The target is a Hyphomicrobiales acetyltransferase, of the group that includes ribosomal protein N-acetylases, or possibly one domain of it.

Target sequence: MADVDAVHAYHGLEAVACYQDWEPRSRVEVATEVAKWADGGWDRQAPEAIVFAVTLRDTGALIGDIVLLFRDRDARQGEIGFSFNPSHGGKGYATEAVPAVFSVGFGHFNLHRILGRCDARNRPSWQLMQRLGMRREAHFREHALFKGVWDEEFHYAMLAREWAEMDRGGS

Starting minibinder sequence: SVDVLKFSNSPPYRLLREYLRGEIDREEVEEELRETFGATDEEIEEIFRAIEADDLAKLFSLFYRLR

Structure prediction before any mutation:
């Protein structure tokens, strides 16, 4: 119940949902999603996606979620997505949190490459991907209609060997 | 600082979440790991070292290997 309210606090916001492939969520819709996230066991052999909660250490407040998606098992391709509560923005929390998920993806799951996609207008998101050391691999202009407007999208990626070089450099 | 943890109600992740929130103590976590998963003293020590080190990948691997 407390998790539902904490997630709804940002999944229900237009500012969060506007760059996502979903609309601002009602509390009932969030409760459904949180139940799905929680149903994932600890022993999953071949998950389609893993959702990670990001919480403040000092208060326990849930402030965001990070999704690791598995795209092509044979090619060990993954994708990362994230949503953060803007009331906790600008404090480096995403920059602290996302590398932990990279360590799971590249380490435990032995992913070869992790992709990140974002709307080109979502400056905080693509700036985050650049700070994380991901490389911009594509800029798609007017390639689709998204929520009634012509879309513009950046794709970023990180290879396992690039992660290994950065991880040895210390975090 | 933040904590990052798999969103799950499965016992090892639920226990860790409750522990990090201060809802249960280390002894309670250890007892459940022994009773539910047959965790050895060595495995329990590795888990708590990983928690102290903020090592999510190690925690994930340790929980994955519990029987």
């Amino acid at each position: 119940m407390a998790d539902v309210d904490a997630v709804h606090a940002y999944h229900g916001l237009e500012a969060v949902a506007c760059y996502q492939d979903w609309e601002p969520r009602s509390r009932v819709e969030v409760a459904t999603e949180v139940a799905k996230w929680a149903d994932g066991g600890w022993d999953r052999q071949a998950p389609e996606a893993i959702v990670f909660a990001v919480t403040l250490r000092d208060t326990g407040a849930l402030i965001g979620d990070i999704v690791l998606l598995f795209r092509d098992r044979d090619a060990r391709q993954g994708e990362i997505g994230f949503s953060f509560n803007p009331s906790h923005g600008g404090k480096g929390y995403a920059t602290e949190a996302v590398p932990a998920v990279f360590s799971v993806g590249f380490g435990h799951f032995n992913l070869h490459r992790i992709l990140g996609r974002c709307d080109a207008r979502n400056r905080p998101s693509w700036q985050l991907m650049q700070r994380l050391g991901m490389r911009r691999e594509a800029h798609f202009r007017e390639h689709a209609l998204f929520k009634g407007v012509w879309d513009e999208e950046f794709h970023y990626a990180m290879l396992a060997r690039e992660w290994a070089e950065m991880d040895r450099g210390g975090s | 600082s933040v904590d990052v943890l798999k969103f799950s109600n499965s016992p090892p992740y639920r226990l860790l979440r409750e522990y990090l929130r201060g809802e249960i103590d280390r002894e309670e976590v250890e007892e459940e790991l022994r009773e539910t998963f047959g965790a050895t003293d060595e495995e329990i020590e590795e888990i708590f070292r990983a928690i102290e080190a903020d090592d999510l990948a190690k925690l994930f691997s340790l929980f994955y290997r519990l029987r």

Every structure and ranking here is a computed prediction, and no affinity has been measured.

## Mutant 1

What happens when the binder's Lys6, in its strand, is changed to Glu?

The mutant ranks about level with the reference, meaning the best design so far, here the starting one. Glu gives up Lys's hydrogen bond to the backbone of target Gly40, but still lies against Ile50 and Phe52 and adds Gly41. Packing by the side chain's stem may matter more than the charge at its tip.

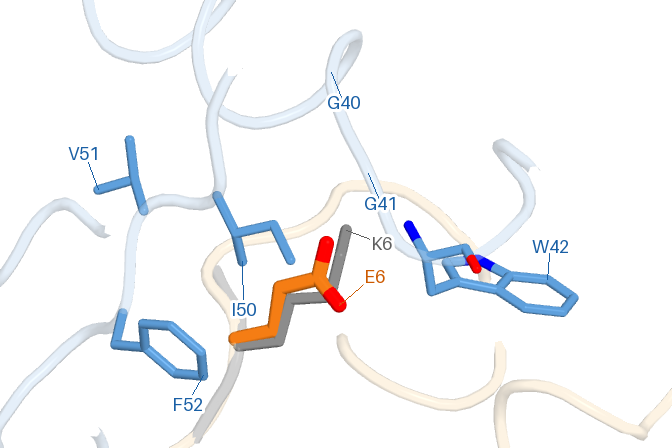
Lys6 to Glu near target Gly40, Ile50 and Phe52, with the old side chain gray, the new one orange and target residues blue. Only one of the repeated predictions is pictured each time, with dashes for its possible hydrogen bonds; the text follows the consensus of the predictions, so the two can differ.

## Mutant 2

How does the binder fare with Phe7 to Ile, just past the strand?

It ranks lower. Ile keeps the backbone hydrogen bond with target Val51 and still touches Trp37, Ala38 and Ala53. It picks up Phe52 but loses Asp3, Val34 and Leu62. A shorter, branched side chain apparently cannot fill this mostly hydrophobic pocket as a ring does.

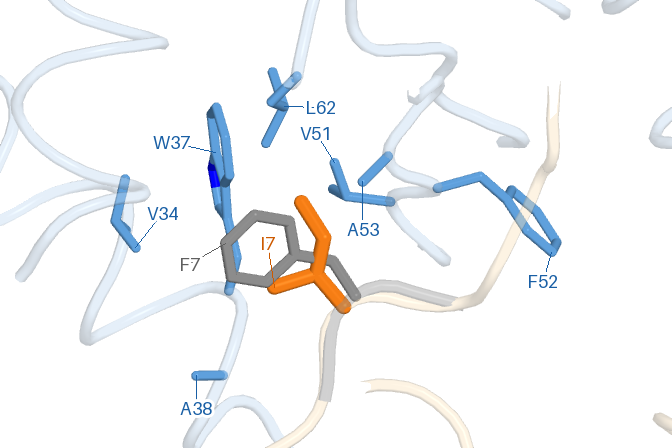
Phe7 to Ile among target Val34, Trp37, Ala38 and Leu62.

## Mutant 3

What follows from Phe63 to Tyr, in the binder's fourth helix?

This change lowers the ranking. Either ring only grazes target Trp42, so the contacts do not explain why the added hydroxyl is disfavored.

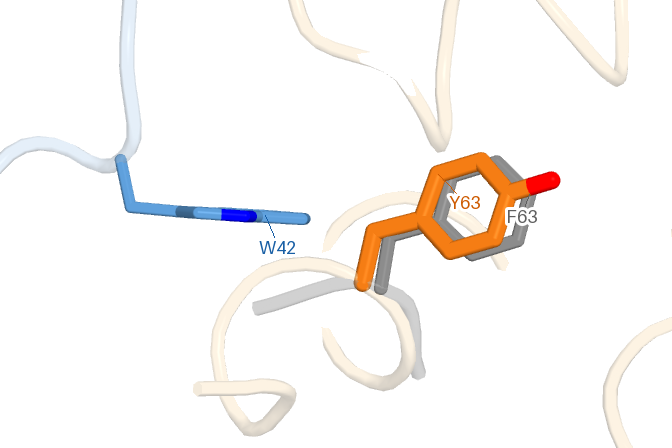
Phe63 to Tyr, shown with target Trp42.

## Mutant 4

Where does Val2 to Arg, at the start of the binder's strand, place the design?

The design ranks lower than the reference. Val nestles among target Val54, Thr55, Tyr93, Glu96 and Ala97, whereas Arg retains only the hydrogen bonds from its backbone to Arg57 and Glu96. The pose shifts, and binder Asp3 loses its backbone pairing with target Thr55 and nears the like-charged Glu96. A long, charged side chain seems a poor fit for this recess.

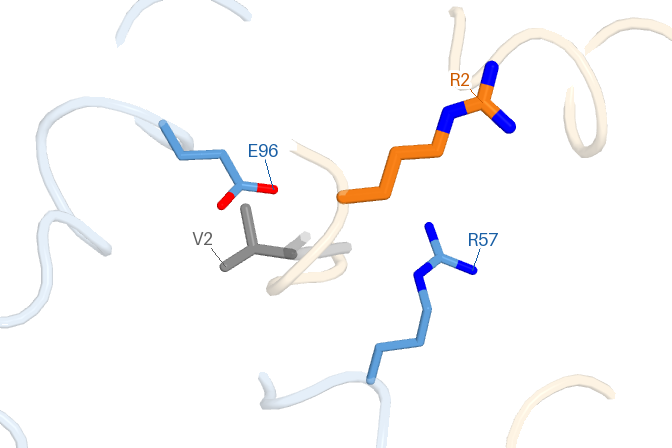
Val2 to Arg near target Arg57 and Glu96, with the old binder overlaid on the new pose.

## Mutant 5

What is the effect of Ser1 to Arg, at the binder's N-terminus?

The ranking holds about steady. Arg keeps the backbone bond with target Arg57, though it no longer packs there. It adds a salt bridge with Glu96, a hydrogen bond to the Lys91 backbone and contact with Tyr93. Such gains may be worth little at a chain end, which is often mobile.

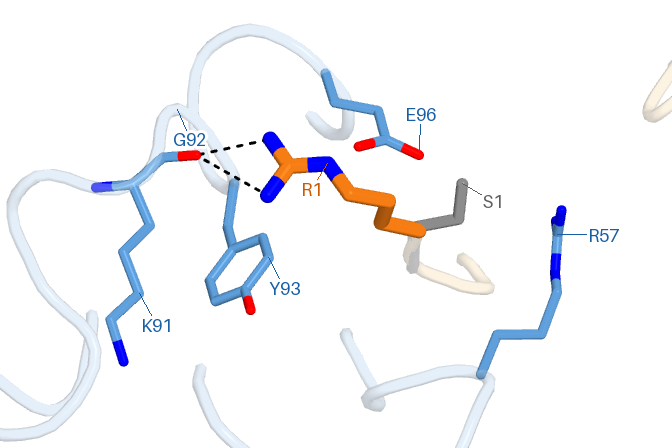
Ser1 to Arg with target Arg57, Lys91, Tyr93 and Glu96.

## Mutant 6

How does Val4 to Ala, midway along the binder's strand, compare?

It ranks far lower. Val rests against target Phe52, Ala97 and Ala100, where a strand meets a helix, while Ala merely brushes these residues and their neighbors. Removing two methyl groups probably leaves a cavity in the hydrophobic heart of the interface.

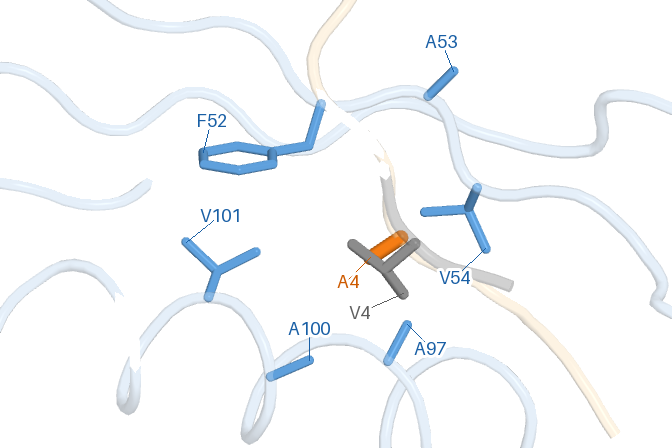
Val4 to Ala beside target Phe52, Ala97 and Ala100.

## Mutant 7

What does Leu56 to Glu do in the binder's fourth helix?

The mutant ranks below the reference. Leu covers target Phe52, Ala100 and Val104, but Glu reaches only Ala100. The likely costs are lost packing and a carboxylate set against a nonpolar patch with no charge to pair with.

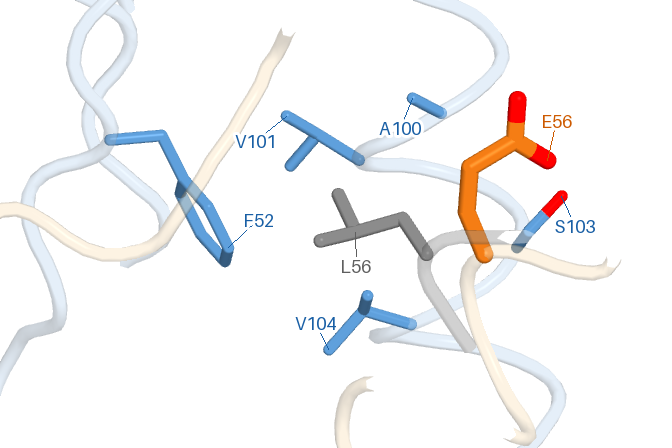
Leu56 to Glu facing target Phe52, Ala100 and Val104.

## Mutant 8

How is the design affected by Phe37 to His, in the binder's second helix?

Its rank is essentially unchanged. Neither residue makes lasting contact with the target, which is probably why a more polar ring is tolerated.

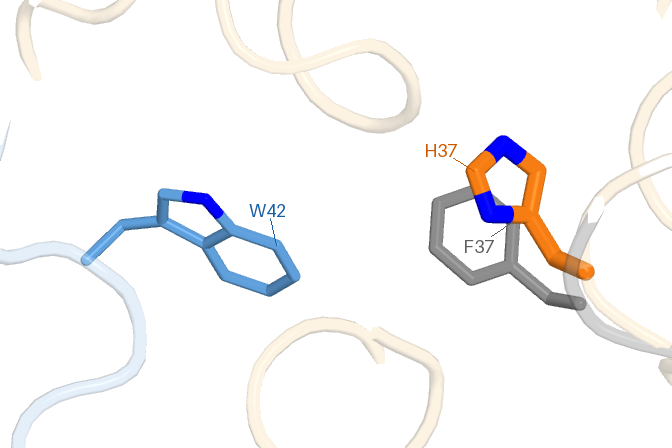
Phe37 to His, shown with target Trp42.

## Mutant 9

What comes of changing the binder's terminal Ser1 to Trp?

The result ranks lower. Like Arg, Trp keeps the backbone bond with target Arg57, touches Tyr93 and bonds to Glu96 through its backbone. However, it offers no salt bridge, and binder Val2 loses contact with target Thr55. The rigid bulk may unsettle its neighbor without making up for it.

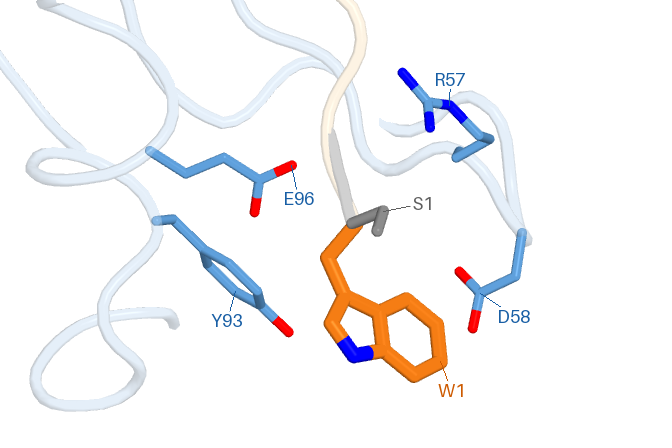
Ser1 to Trp near target Arg57, Tyr93 and Glu96.

## Mutant 10

How does Ser8 to Tyr, in the loop after the binder's strand, turn out?

This mutant ranks far lower. Ser donates a hydrogen bond to the backbone of target Gly40, whereas Tyr bonds to and packs against target Asp3. Binder Phe7 and Asn9 lose, respectively, their packing and their backbone bond with target Ala38. The new contact seems to come at the expense of the loop's fit.

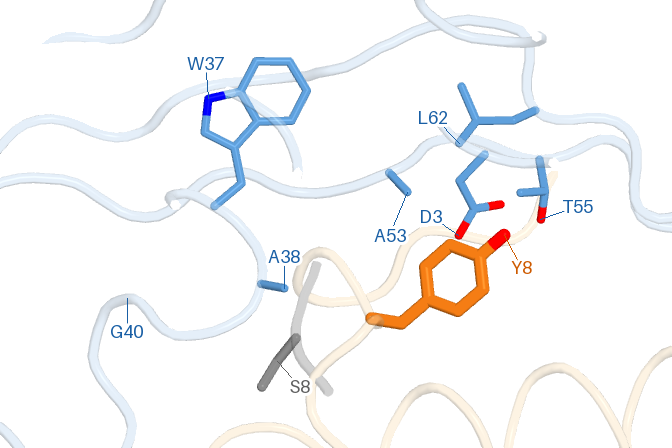
Ser8 to Tyr with target Asp3, Ala38 and Gly40.

## Mutant 11

Where does the binder stand with Tyr64 to His, late in its fourth helix?

It ranks about the same as the reference. His still meets target His108 but no longer reaches Arg44, suggesting that the Arg44 contact contributes little.

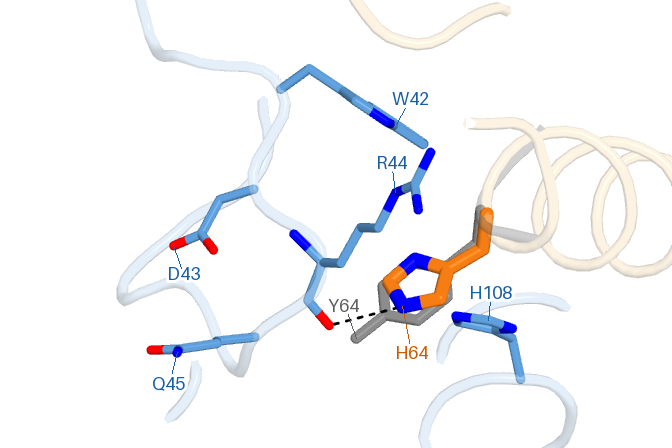
Tyr64 to His near target Arg44 and His108.

## Mutant 12

What happens with Ser8 to Ala in the binder's loop?

The design ranks lower. Without the hydroxyl, the bond to target Gly40 disappears, and Ala only skims Ala38. Binder Phe7 and Asn9 lose the same Ala38 contacts as with Tyr. Since both small and large replacements do this, Ser's hydrogen bond probably holds the loop in place.

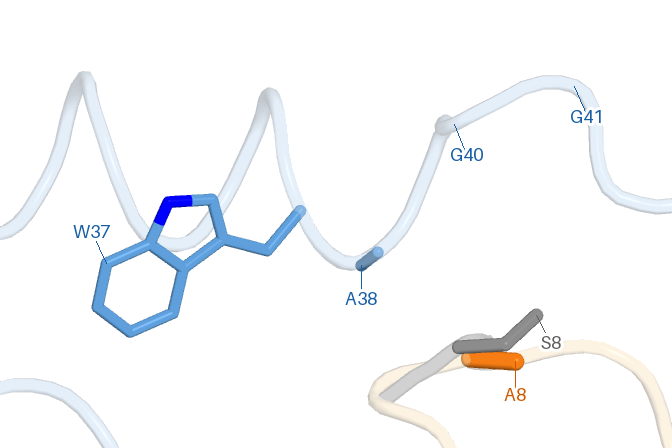
Ser8 to Ala beside target Ala38 and Gly40.

## Mutant 13

How does Phe60 to Leu, in the binder's fourth helix, measure up?

The change leaves it ranking far lower. Phe spans target Ile50, Phe52, Val104, His108 and Phe109, of which Leu retains only Phe52 and Val104. Hydrophobicity alone appears insufficient in this broad pocket lined with aromatic rings.

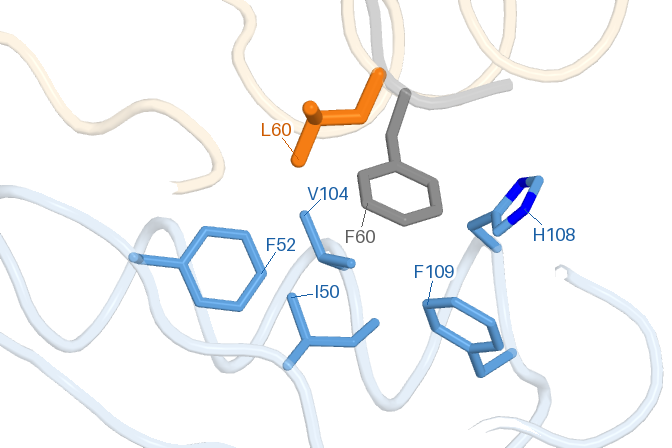
Phe60 to Leu among target Ile50, Phe52, Val104, His108 and Phe109.

## Mutant 14

What results from Phe7 to Tyr, just past the binder's strand?

The mutant ranks far higher and becomes the reference. Tyr preserves the backbone bond with target Val51 and most of the packing, including Val34, Trp37, Ala38, Ala53 and Leu62. It also forms a hydrogen bond to target Asp3, which Phe could only touch. The gain plausibly comes from satisfying a polar group while keeping the pocket filled.

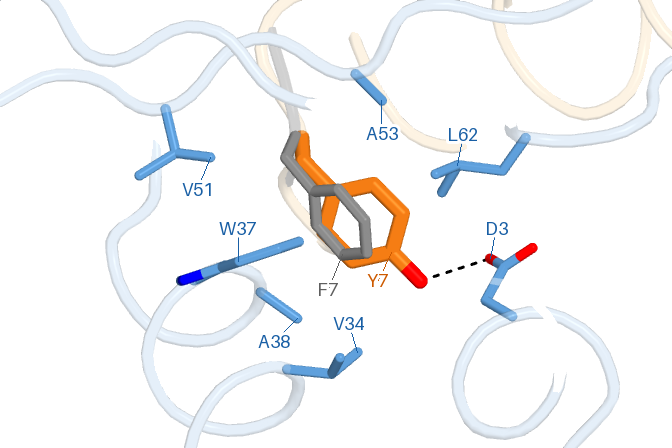
Phe7 to Tyr with target Asp3, Val34, Trp37 and Leu62.

## Mutant 15

With Tyr7 carried forward, what does Val2 to His do in the binder's strand?

It ranks far lower than the reference. His abandons Val's recess around target Val54, Tyr93 and Ala97 and lies against Arg57. As with Arg at this position, the pose shifts and binder Asp3 loses its backbone bond with target Thr55. Both results suggest that a compact, nonpolar residue keeps the strand aligned.

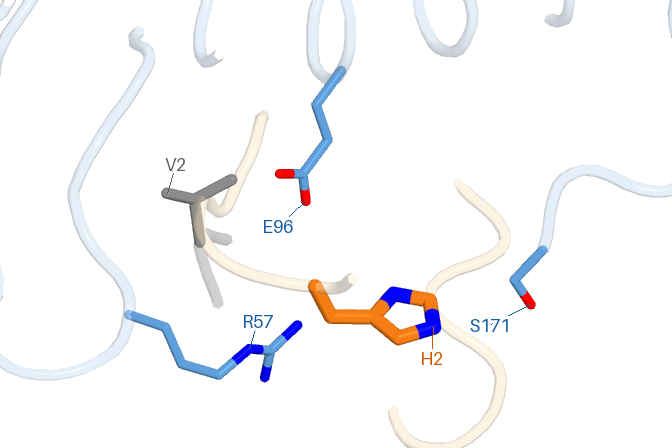
Val2 to His near target Arg57 and Glu96, with the old binder overlaid on the new pose.

## Mutant 16

How does the binder respond to Ser10 to Lys, in the loop before its first helix?

The ranking barely moves. In the reference, Ser touches target Trp42 and hydrogen-bonds to its backbone. Lys keeps only the packing, so that bond looks dispensable.

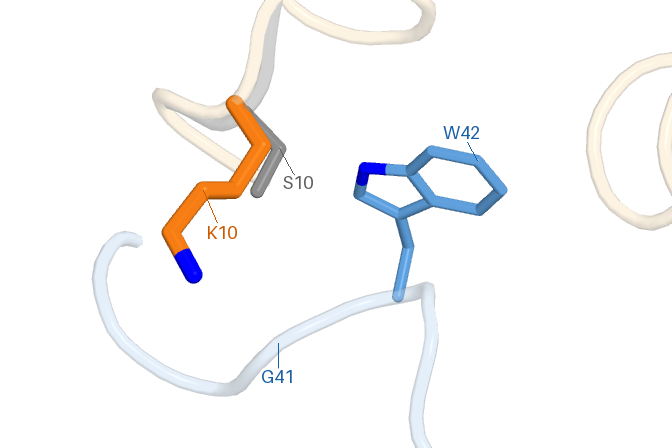
Ser10 to Lys beside target Gly41 and Trp42.

## Mutant 17

What is the outcome of Leu5 to Val, in the binder's strand?

This design ranks higher and takes over as the reference. Both residues make the same backbone bond with target Ala53, and no contact is gained, so the contacts do not account for the rise. One possibility is that Val, whose branched side chain favors strands, steadies the paired conformation.

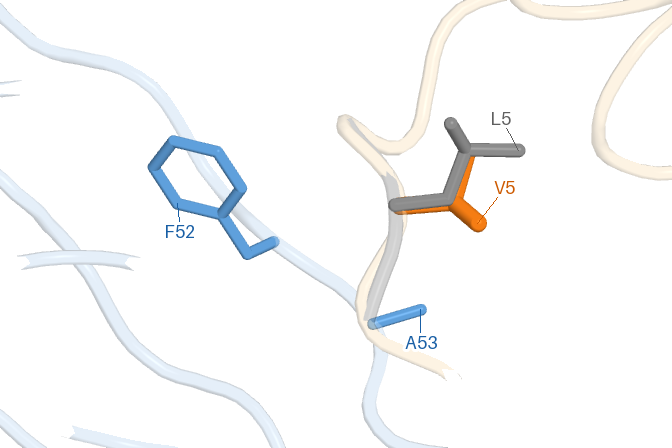
Leu5 to Val alongside target Phe52 and Ala53.

## Mutant 18

With Tyr7 and Val5 in place, how does Ala57 to Leu fare in the binder's fourth helix?

It ranks far lower. Ala sits against target Ser103, and Leu extends to Gly107 and His108 as well. More contact need not mean a better fit, and the extra bulk may crowd the meeting of the two helices.

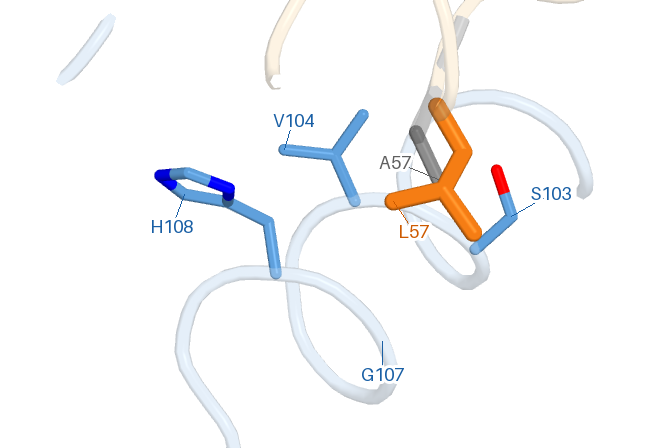
Ala57 to Leu facing target Ser103, Gly107 and His108.

## What this target wants

The best design is mutant 17, which carries Phe7 to Tyr and Leu5 to Val and ranks far higher than the starting binder.

Final sequence: SVDVVKYSNSPPYRLLREYLRGEIDREEVEEELRETFGATDEEIEEIFRAIEADDLAKLFSLFYRLR

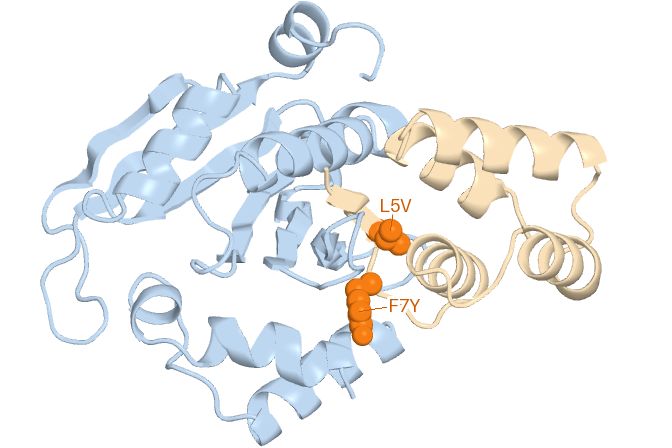
The final complex, with the target pale blue, the binder pale orange and the changed side chains as orange spheres.

The predictions favor a binder strand paired with the target's Val51 to Thr55 stretch. Val suits binder positions 2 and 4, where it fills hydrophobic recesses, and position 5, where it may support the strand. Position 7 does best with Tyr, whose ring fills the pocket by target Trp37 while its hydroxyl reaches target Asp3. Position 8 favors Ser, apparently to seat the loop.

On the binder's fourth helix, they favor nonpolar Leu56 over target Phe52 and Val104, small Ala57 against target Ser103, and aromatic Phe60 beside target His108 and Phe109. Binder positions 6, 10, 37 and 64 each tolerate the one replacement tried, and position 1 accepts Arg.

The changes to avoid, by these predictions, are smaller side chains at binder positions 4, 7 and 60, larger polar ones at 2, a negative charge at 56, bulk at 57, Ala or Tyr at 8, Trp at 1 and Tyr at 63.